The target is a ferrous iron transporter FeoA-like domain-containing protein from Gammaproteobacteria. Its binding site combines a strand, whose backbone is available for hydrogen bonding, with neighboring helices and loops.

Target sequence: MLIIIIIIIVMTQLPHHTHHRLSEGQAGETYQITALNGDLPCKLHLVNLGFHTDSFIKLILKRHQQWVVSVDGSRFAIGQDIAQQIEVKSAI

The binder is a nanobody with this starting sequence: QVQLQESGGGLVQAGGSLRLSCTTSGFTFDNYSVSWFRQAPGEEREFVGAISRSGGLTDYADSVEGRFTISRDNAKNTFYLQMNSLKTEDTAVYYCARMDFGGVVVVNPRAYDVWGQGTQVTVSS

In silico complex, binder last:
Amino acid sequence: MLIIIIIIIVMTQLPHHTHHRLSEGQAGETYQITALNGDLPCKLHLVNLGFHTDSFIKLILKRHQQWVVSVDGSRFAIGQDIAQQIEVKSAI
Amino acid sequence: QVQLQESGGGLVQAGGSLRLSCTTSGFTFDNYSVSWFRQAPGEEREFVGAISRSGGLTDYADSVEGRFTISRDNAKNTFYLQMNSLKTEDTAVYYCARMDFGGVVVVNPRAYDVWGQGTQVTVSS
């Protein structure tokens, strides 16, 4: 019984740091971009603004389906459609 | 021939209000994000606020939050800056600018490719 309880506690306590979408992120956290999804014109615009694979992105706040982020020292506000296209992982 | 033209600047007493307009031509207005910047003498251009092509994304400088409101009227190819509770430190030349990507709002002036000529706002005590 004790071993089963320990295994359950350990399995439920393990961090699950997989790739997720920026739209699902938490305000105050910094992520690393792992992929951009979406059509090519949108991806090219985002890359030109500094949103490329391996860039760090800080999610400053979320409001009214608006994500305020910082990338390479620049502040951006993006909508849900763009926030869903950016795949990230925890920076730490 | 892409153009932006600011208007509505002038002299106003502190505590007063003023509405700036930016009229656009030569491009499909509803595909762009637009921004207001300002520049006092001897200073660099400062971000004031921006609005996305749909109007659903806005961002404002902390110094103007709650006092200034950006809006756009795509049917008139015009966007506006409503300035309330004006202070003497709001005295500057105000510029409108556009960015060739309407789905994002950016505070960095280097992201903006077309600029107006500016309109003077002077707030007296």

Numbering is sequential along each chain rather than following an antibody scheme. All structures and outcomes here come from computational prediction, not measurement.

At the start, the binder's CDR3 loop pairs with the backbone of target R75 and A77, while CDR2 lies beside target R63 and Q66. Each step makes substitutions in the running best, initially this starting nanobody.

What happens with G103I and V107N in CDR3? The result is a predicted loss. Binder G103 only grazes target A77, I78, G79 and I82, while V107 pairs backbones with target R75. The variant has no reliable placement, so contacts do not explain the loss.

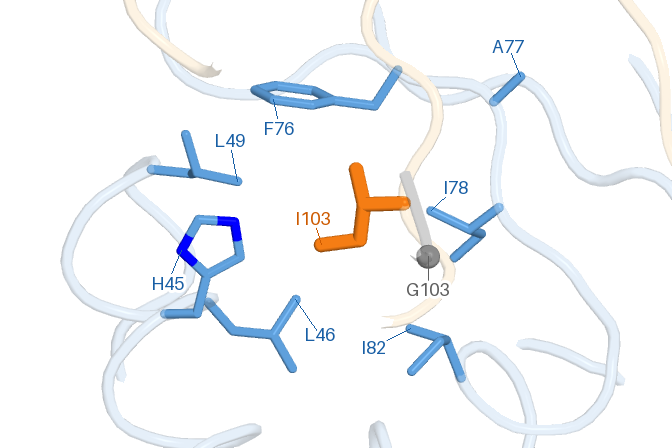
G103I is shown near target F76, A77 and I78, with the old residue gray, the new side chain orange and target residues blue. Throughout, dashed lines are the polar contacts of just the one model drawn; the description keeps to bonds found in a majority of the models.

How do L57D in CDR2 and V106P in CDR3 fare? This variant is predicted to bind worse, and its pose is uncertain. Binder L57 originally rests against target Q66, I78 and G79, and V106 against target F76. Aspartate may suit that partly nonpolar patch poorly, and proline may distort the pairing segment.

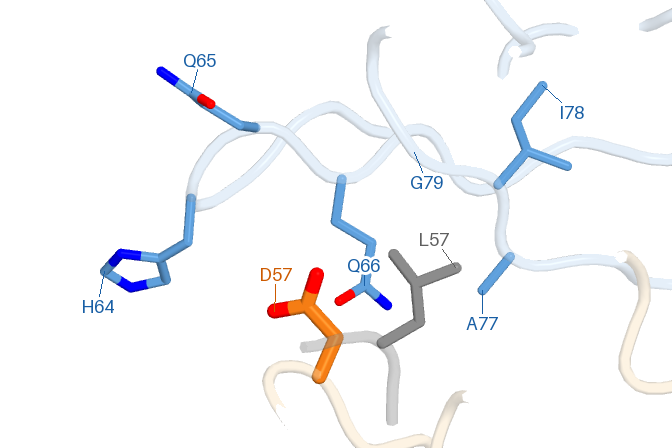
L57D is overlaid on the earlier pose beside target Q66, I78 and G79.

What if V106P comes with L57N and T58S? A loss is again predicted, without a dependable pose. Binder T58 hydrogen-bonds to target R63 and Q66 through its backbone, which serine could also do. Lost leucine packing or proline's rigidity seems likelier to matter, though neither is isolated.

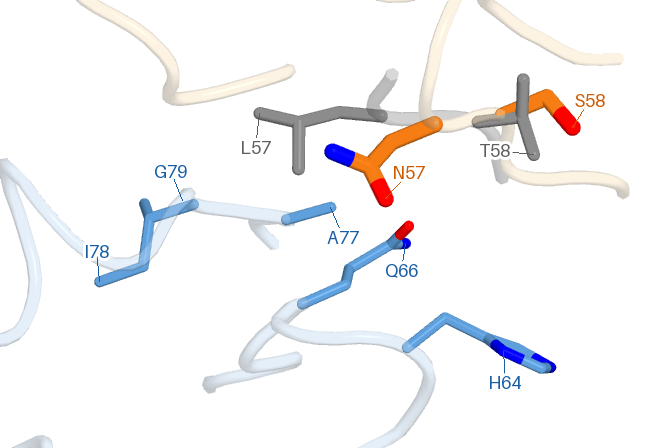
L57N and T58S are overlaid on the earlier pose near target Q66 and I78.

What follows from L57M, V104Y and V105E? Predicted binding worsens, and the new contacts are unclear. In CDR3, V104 sits against target L49, F76 and I78, and V105 pairs with target A77. A bulky ring and a charge may disturb this nonpolar fit, as might the more flexible methionine in CDR2.

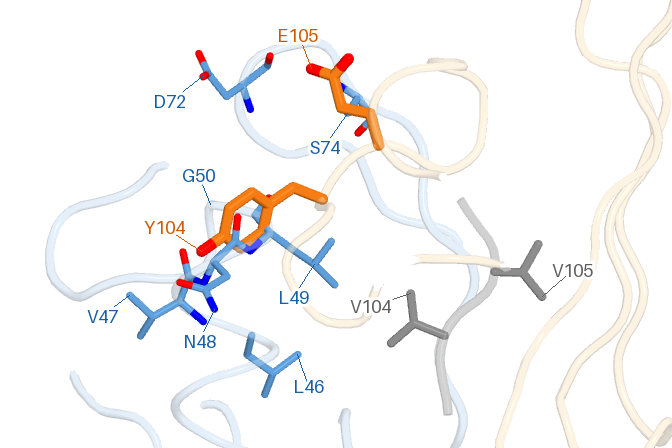
V104Y and V105E are overlaid on the earlier pose with target L46, L49 and S74.

How does the binder respond to T58I and V105A? It is predicted to bind worse and cannot be placed reliably. Both original residues hydrogen-bond through their backbones, but V105 also nestles against target A77, a contact that the smaller alanine could reduce.

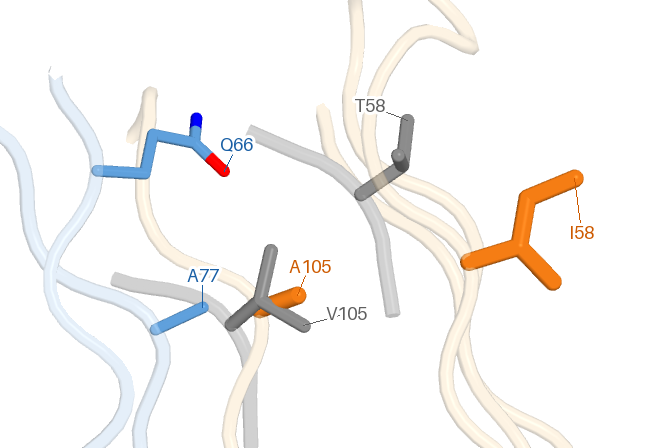
V105A and T58I appear with target Q66 and A77.

What about T58I with F101L? The pair gives a predicted loss, with no clear binding geometry. F101 in CDR3 lies against the target's helical H45, L46, L49 and I82. Leucine may cover them less well than a ring, but T58I could also contribute.

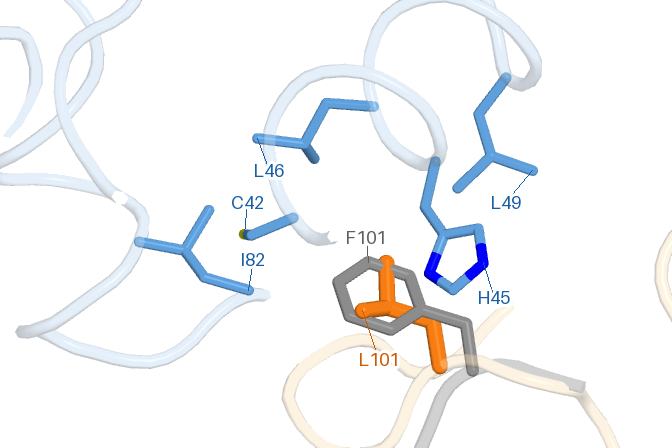
F101L appears beside target H45, L46, L49 and I82.

What do L57T and D59Y do in CDR2? They bring a predicted loss and an uncertain pose. Binder D59 forms salt bridges with target R63 and R75, which neutral tyrosine cannot retain. Threonine also offers less nonpolar surface than leucine.

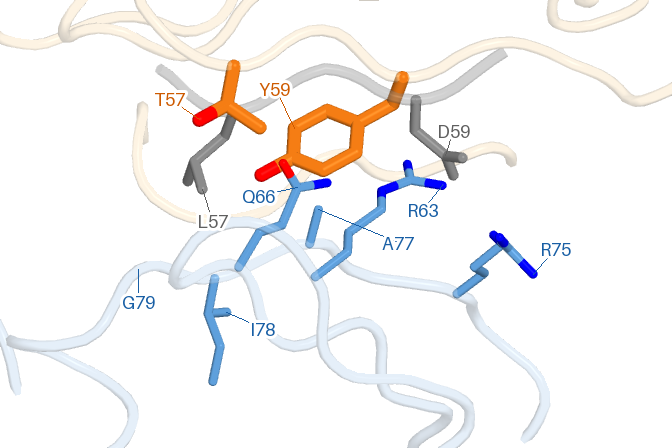
D59Y and L57T are overlaid on the earlier pose near target R63, R75 and I78.

How do D100Q and N108T in CDR3 compare with the running best? They are predicted to bind worse. Binder D100 only brushes target H45, as N108 does target S74. These marginal contacts leave the result unexplained, and the variant offers no trustworthy pose.

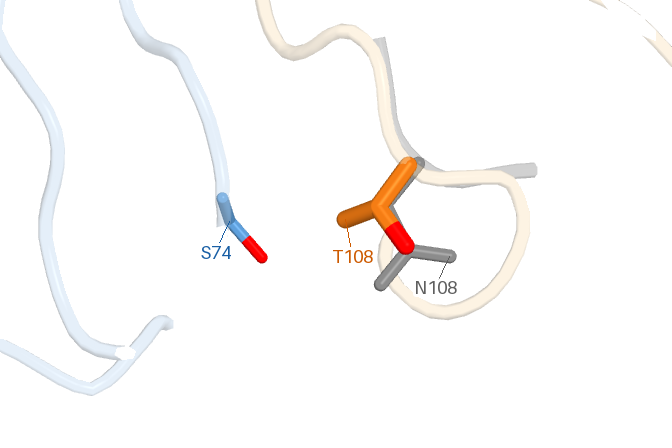
N108T appears next to target S74.

What comes of pairing D100V with V104Y? The step is a predicted loss, with unresolved contacts. Tyrosine may crowd the space valine occupies beside target L49, F76 and I78, although removing the charge at binder position 100 could matter too.

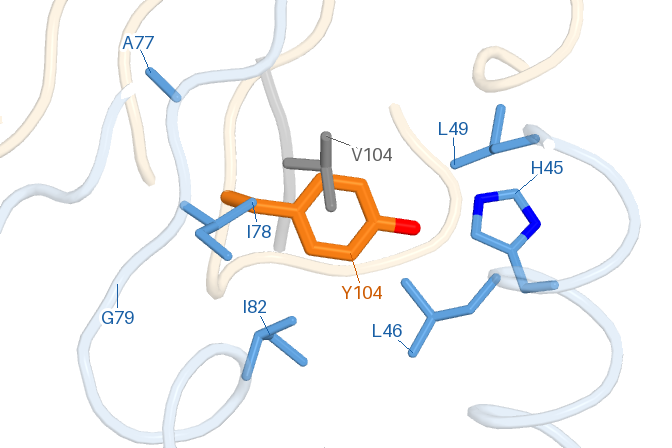
V104Y is shown with target L49, A77 and I78.

And D100I with V105I? Binding is predicted to worsen, and placement is unreliable. Isoleucine can make the same backbone bonds as V105 does with target A77, and D100 has little contact to lose, so the cause is unclear.

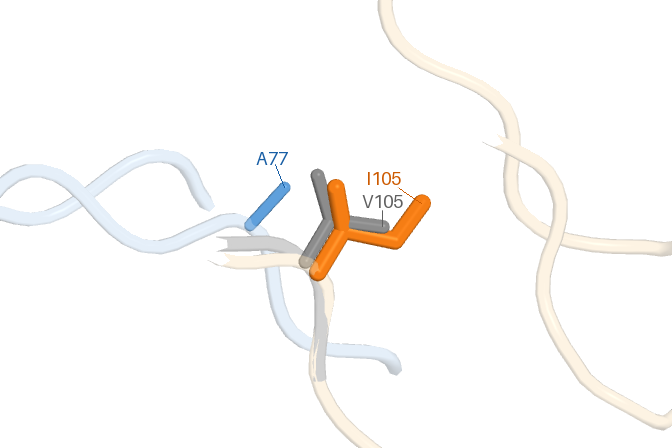
V105I is shown beside target A77.

What is the effect of G56D in CDR2 with F101R? It is a predicted loss, without a settled pose. Binder G56 only skims target Q66, but aspartate could restrict its backbone. Arginine would bring charge to the largely nonpolar patch under binder F101.

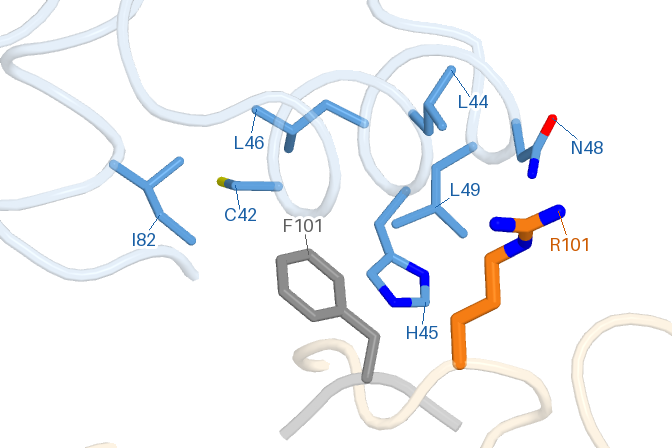
F101R is overlaid on the earlier pose near target H45, L46 and L49.

How do L57W and F101S turn out? The nanobody is predicted to bind worse, with its position in doubt. Tryptophan may be too large beside target Q66 and I78, while serine gives up the ring that meets the target's helices.

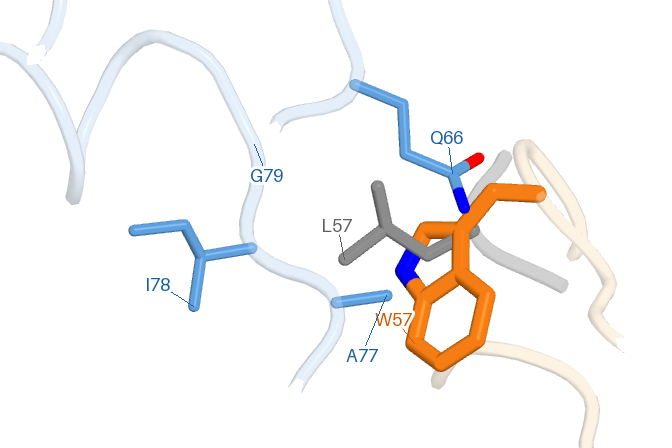
L57W is overlaid on the earlier pose beside target Q66, I78 and G79.

What if CDR3 takes F101H, G103V and V105I? A predicted loss follows. The ring facing target H45 and L46 becomes more polar, and bulk is added near target A77. Without a reliable pose, no single cause stands out.

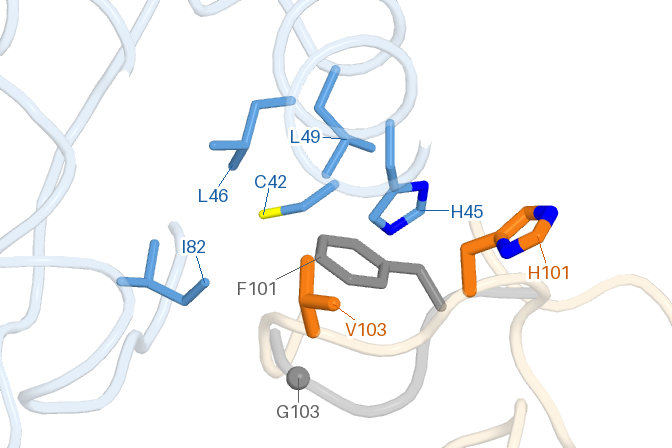
F101H and G103V appear with target H45, L46 and I82.

Where do T58L, D59R and V104A lead? They lead to a predicted loss and uncertain contacts, so the starting design remains the running best. Arginine may repel target R63 and R75, which binder D59 attracts, and alanine offers less surface to target I78.

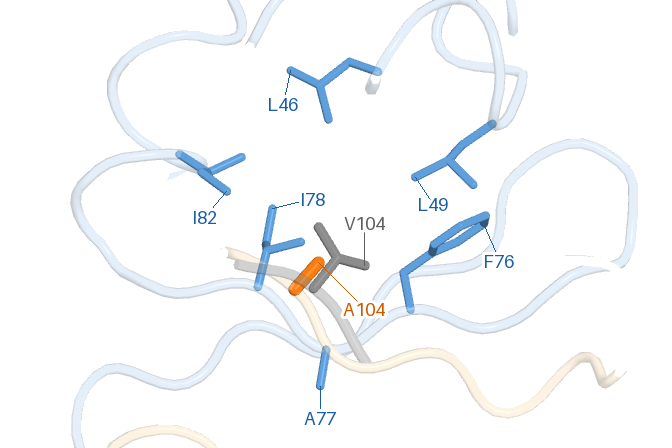
V104A is shown near target L49, F76 and I78.

What happens with V106S and V107N in CDR3? The result is a large predicted gain, and both substitutions enter the running best. Binder S106 still lies against target F76. N107 keeps the backbone pairing and packing with target R75 and adds a hydrogen bond to that residue's backbone. Meanwhile, binder F101 loses contact with target L46 and L49, and V104 with target F76.

Small polar side chains may suit this strand edge because they can satisfy exposed backbone groups. Neither substitution earns the credit alone, and V107N also belongs to the first step's predicted loss.

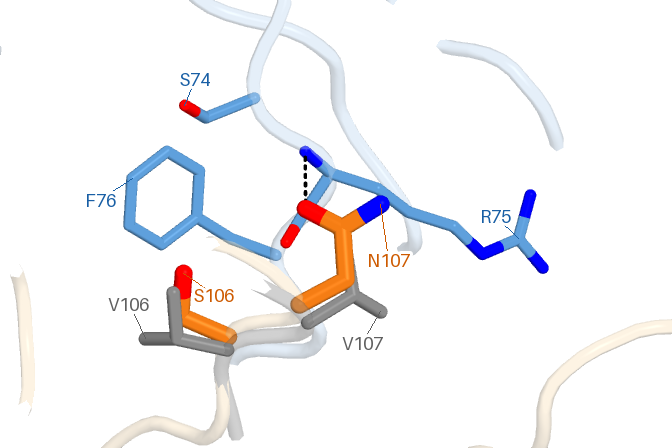
V107N and V106S are shown along target S74, R75 and F76.

What do G103I, V104I and V105S do on this background? The variant is predicted to bind better and becomes the running best. Binder I103 now presses against target I78, which glycine only grazed. I104 keeps its own contact with I78, reaches target Q66 and A77, and pairs backbones with A77. S105 retains its backbone bond to target A77 but gives up valine's packing.

The pose shifts: binder L57 moves from target I78 and G79 to Q65, and D59 stops packing against target R75. The added CDR3 contacts plausibly outweigh those lost, though the three substitutions cannot be separated.

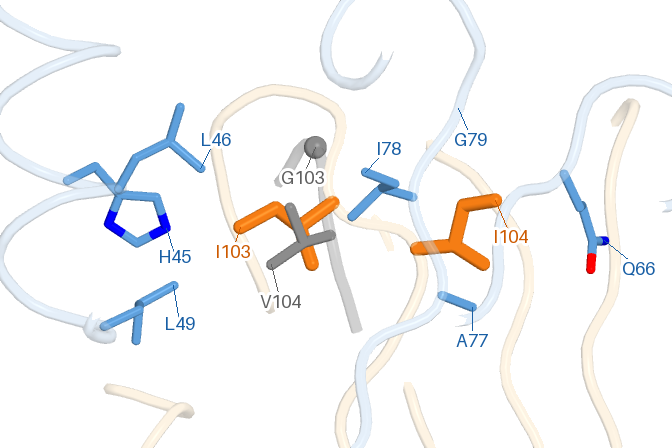
V104I and G103I appear with target Q66, A77 and I78.

The overall best design carries G103I, V104I, V105S, V106S and V107N. It is predicted to bind far better than the start, with a confidently modelled interface.

Final sequence: QVQLQESGGGLVQAGGSLRLSCTTSGFTFDNYSVSWFRQAPGEEREFVGAISRSGGLTDYADSVEGRFTISRDNAKNTFYLQMNSLKTEDTAVYYCARMDFGIISSNNPRAYDVWGQGTQVTVSS

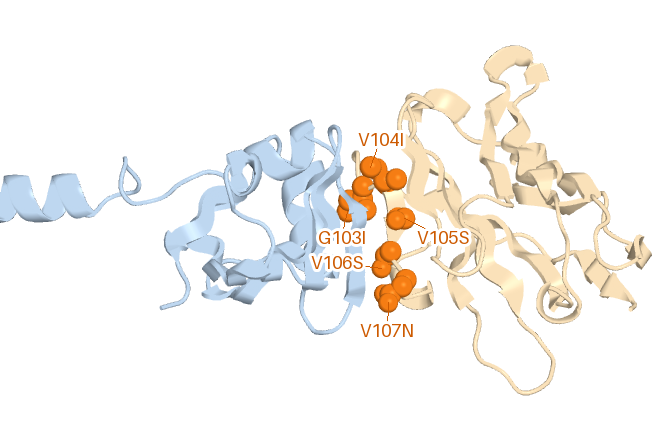
The final complex shows the target in pale blue and the binder in pale orange, with side chains that differ from the start as orange spheres.

The predictions favor a binder whose CDR3 runs along the target's strand, pairing positions 104 and 105 with target A77 and position 107 with target R75. One end of that segment suits branched nonpolar side chains, with I103 and I104 against target I78. The other suits small polar ones: in the final model, S106 and N107 hydrogen-bond to the backbone of target R75, and N108 to target S74.

Around this segment, the predictions favor keeping the binder's aromatic F101 against target P41, C42 and H45, acidic D59 in a salt bridge with target R75, L57 against target Q65, and the T58 backbone bonded to target Q66. They disfavor combinations that replace those residues or D100, or that put tyrosine at 104 or proline at 106, though none of these changes is tested alone. Context matters, since G103I and V107N give a predicted loss as a pair on the starting design, yet both belong to the best one.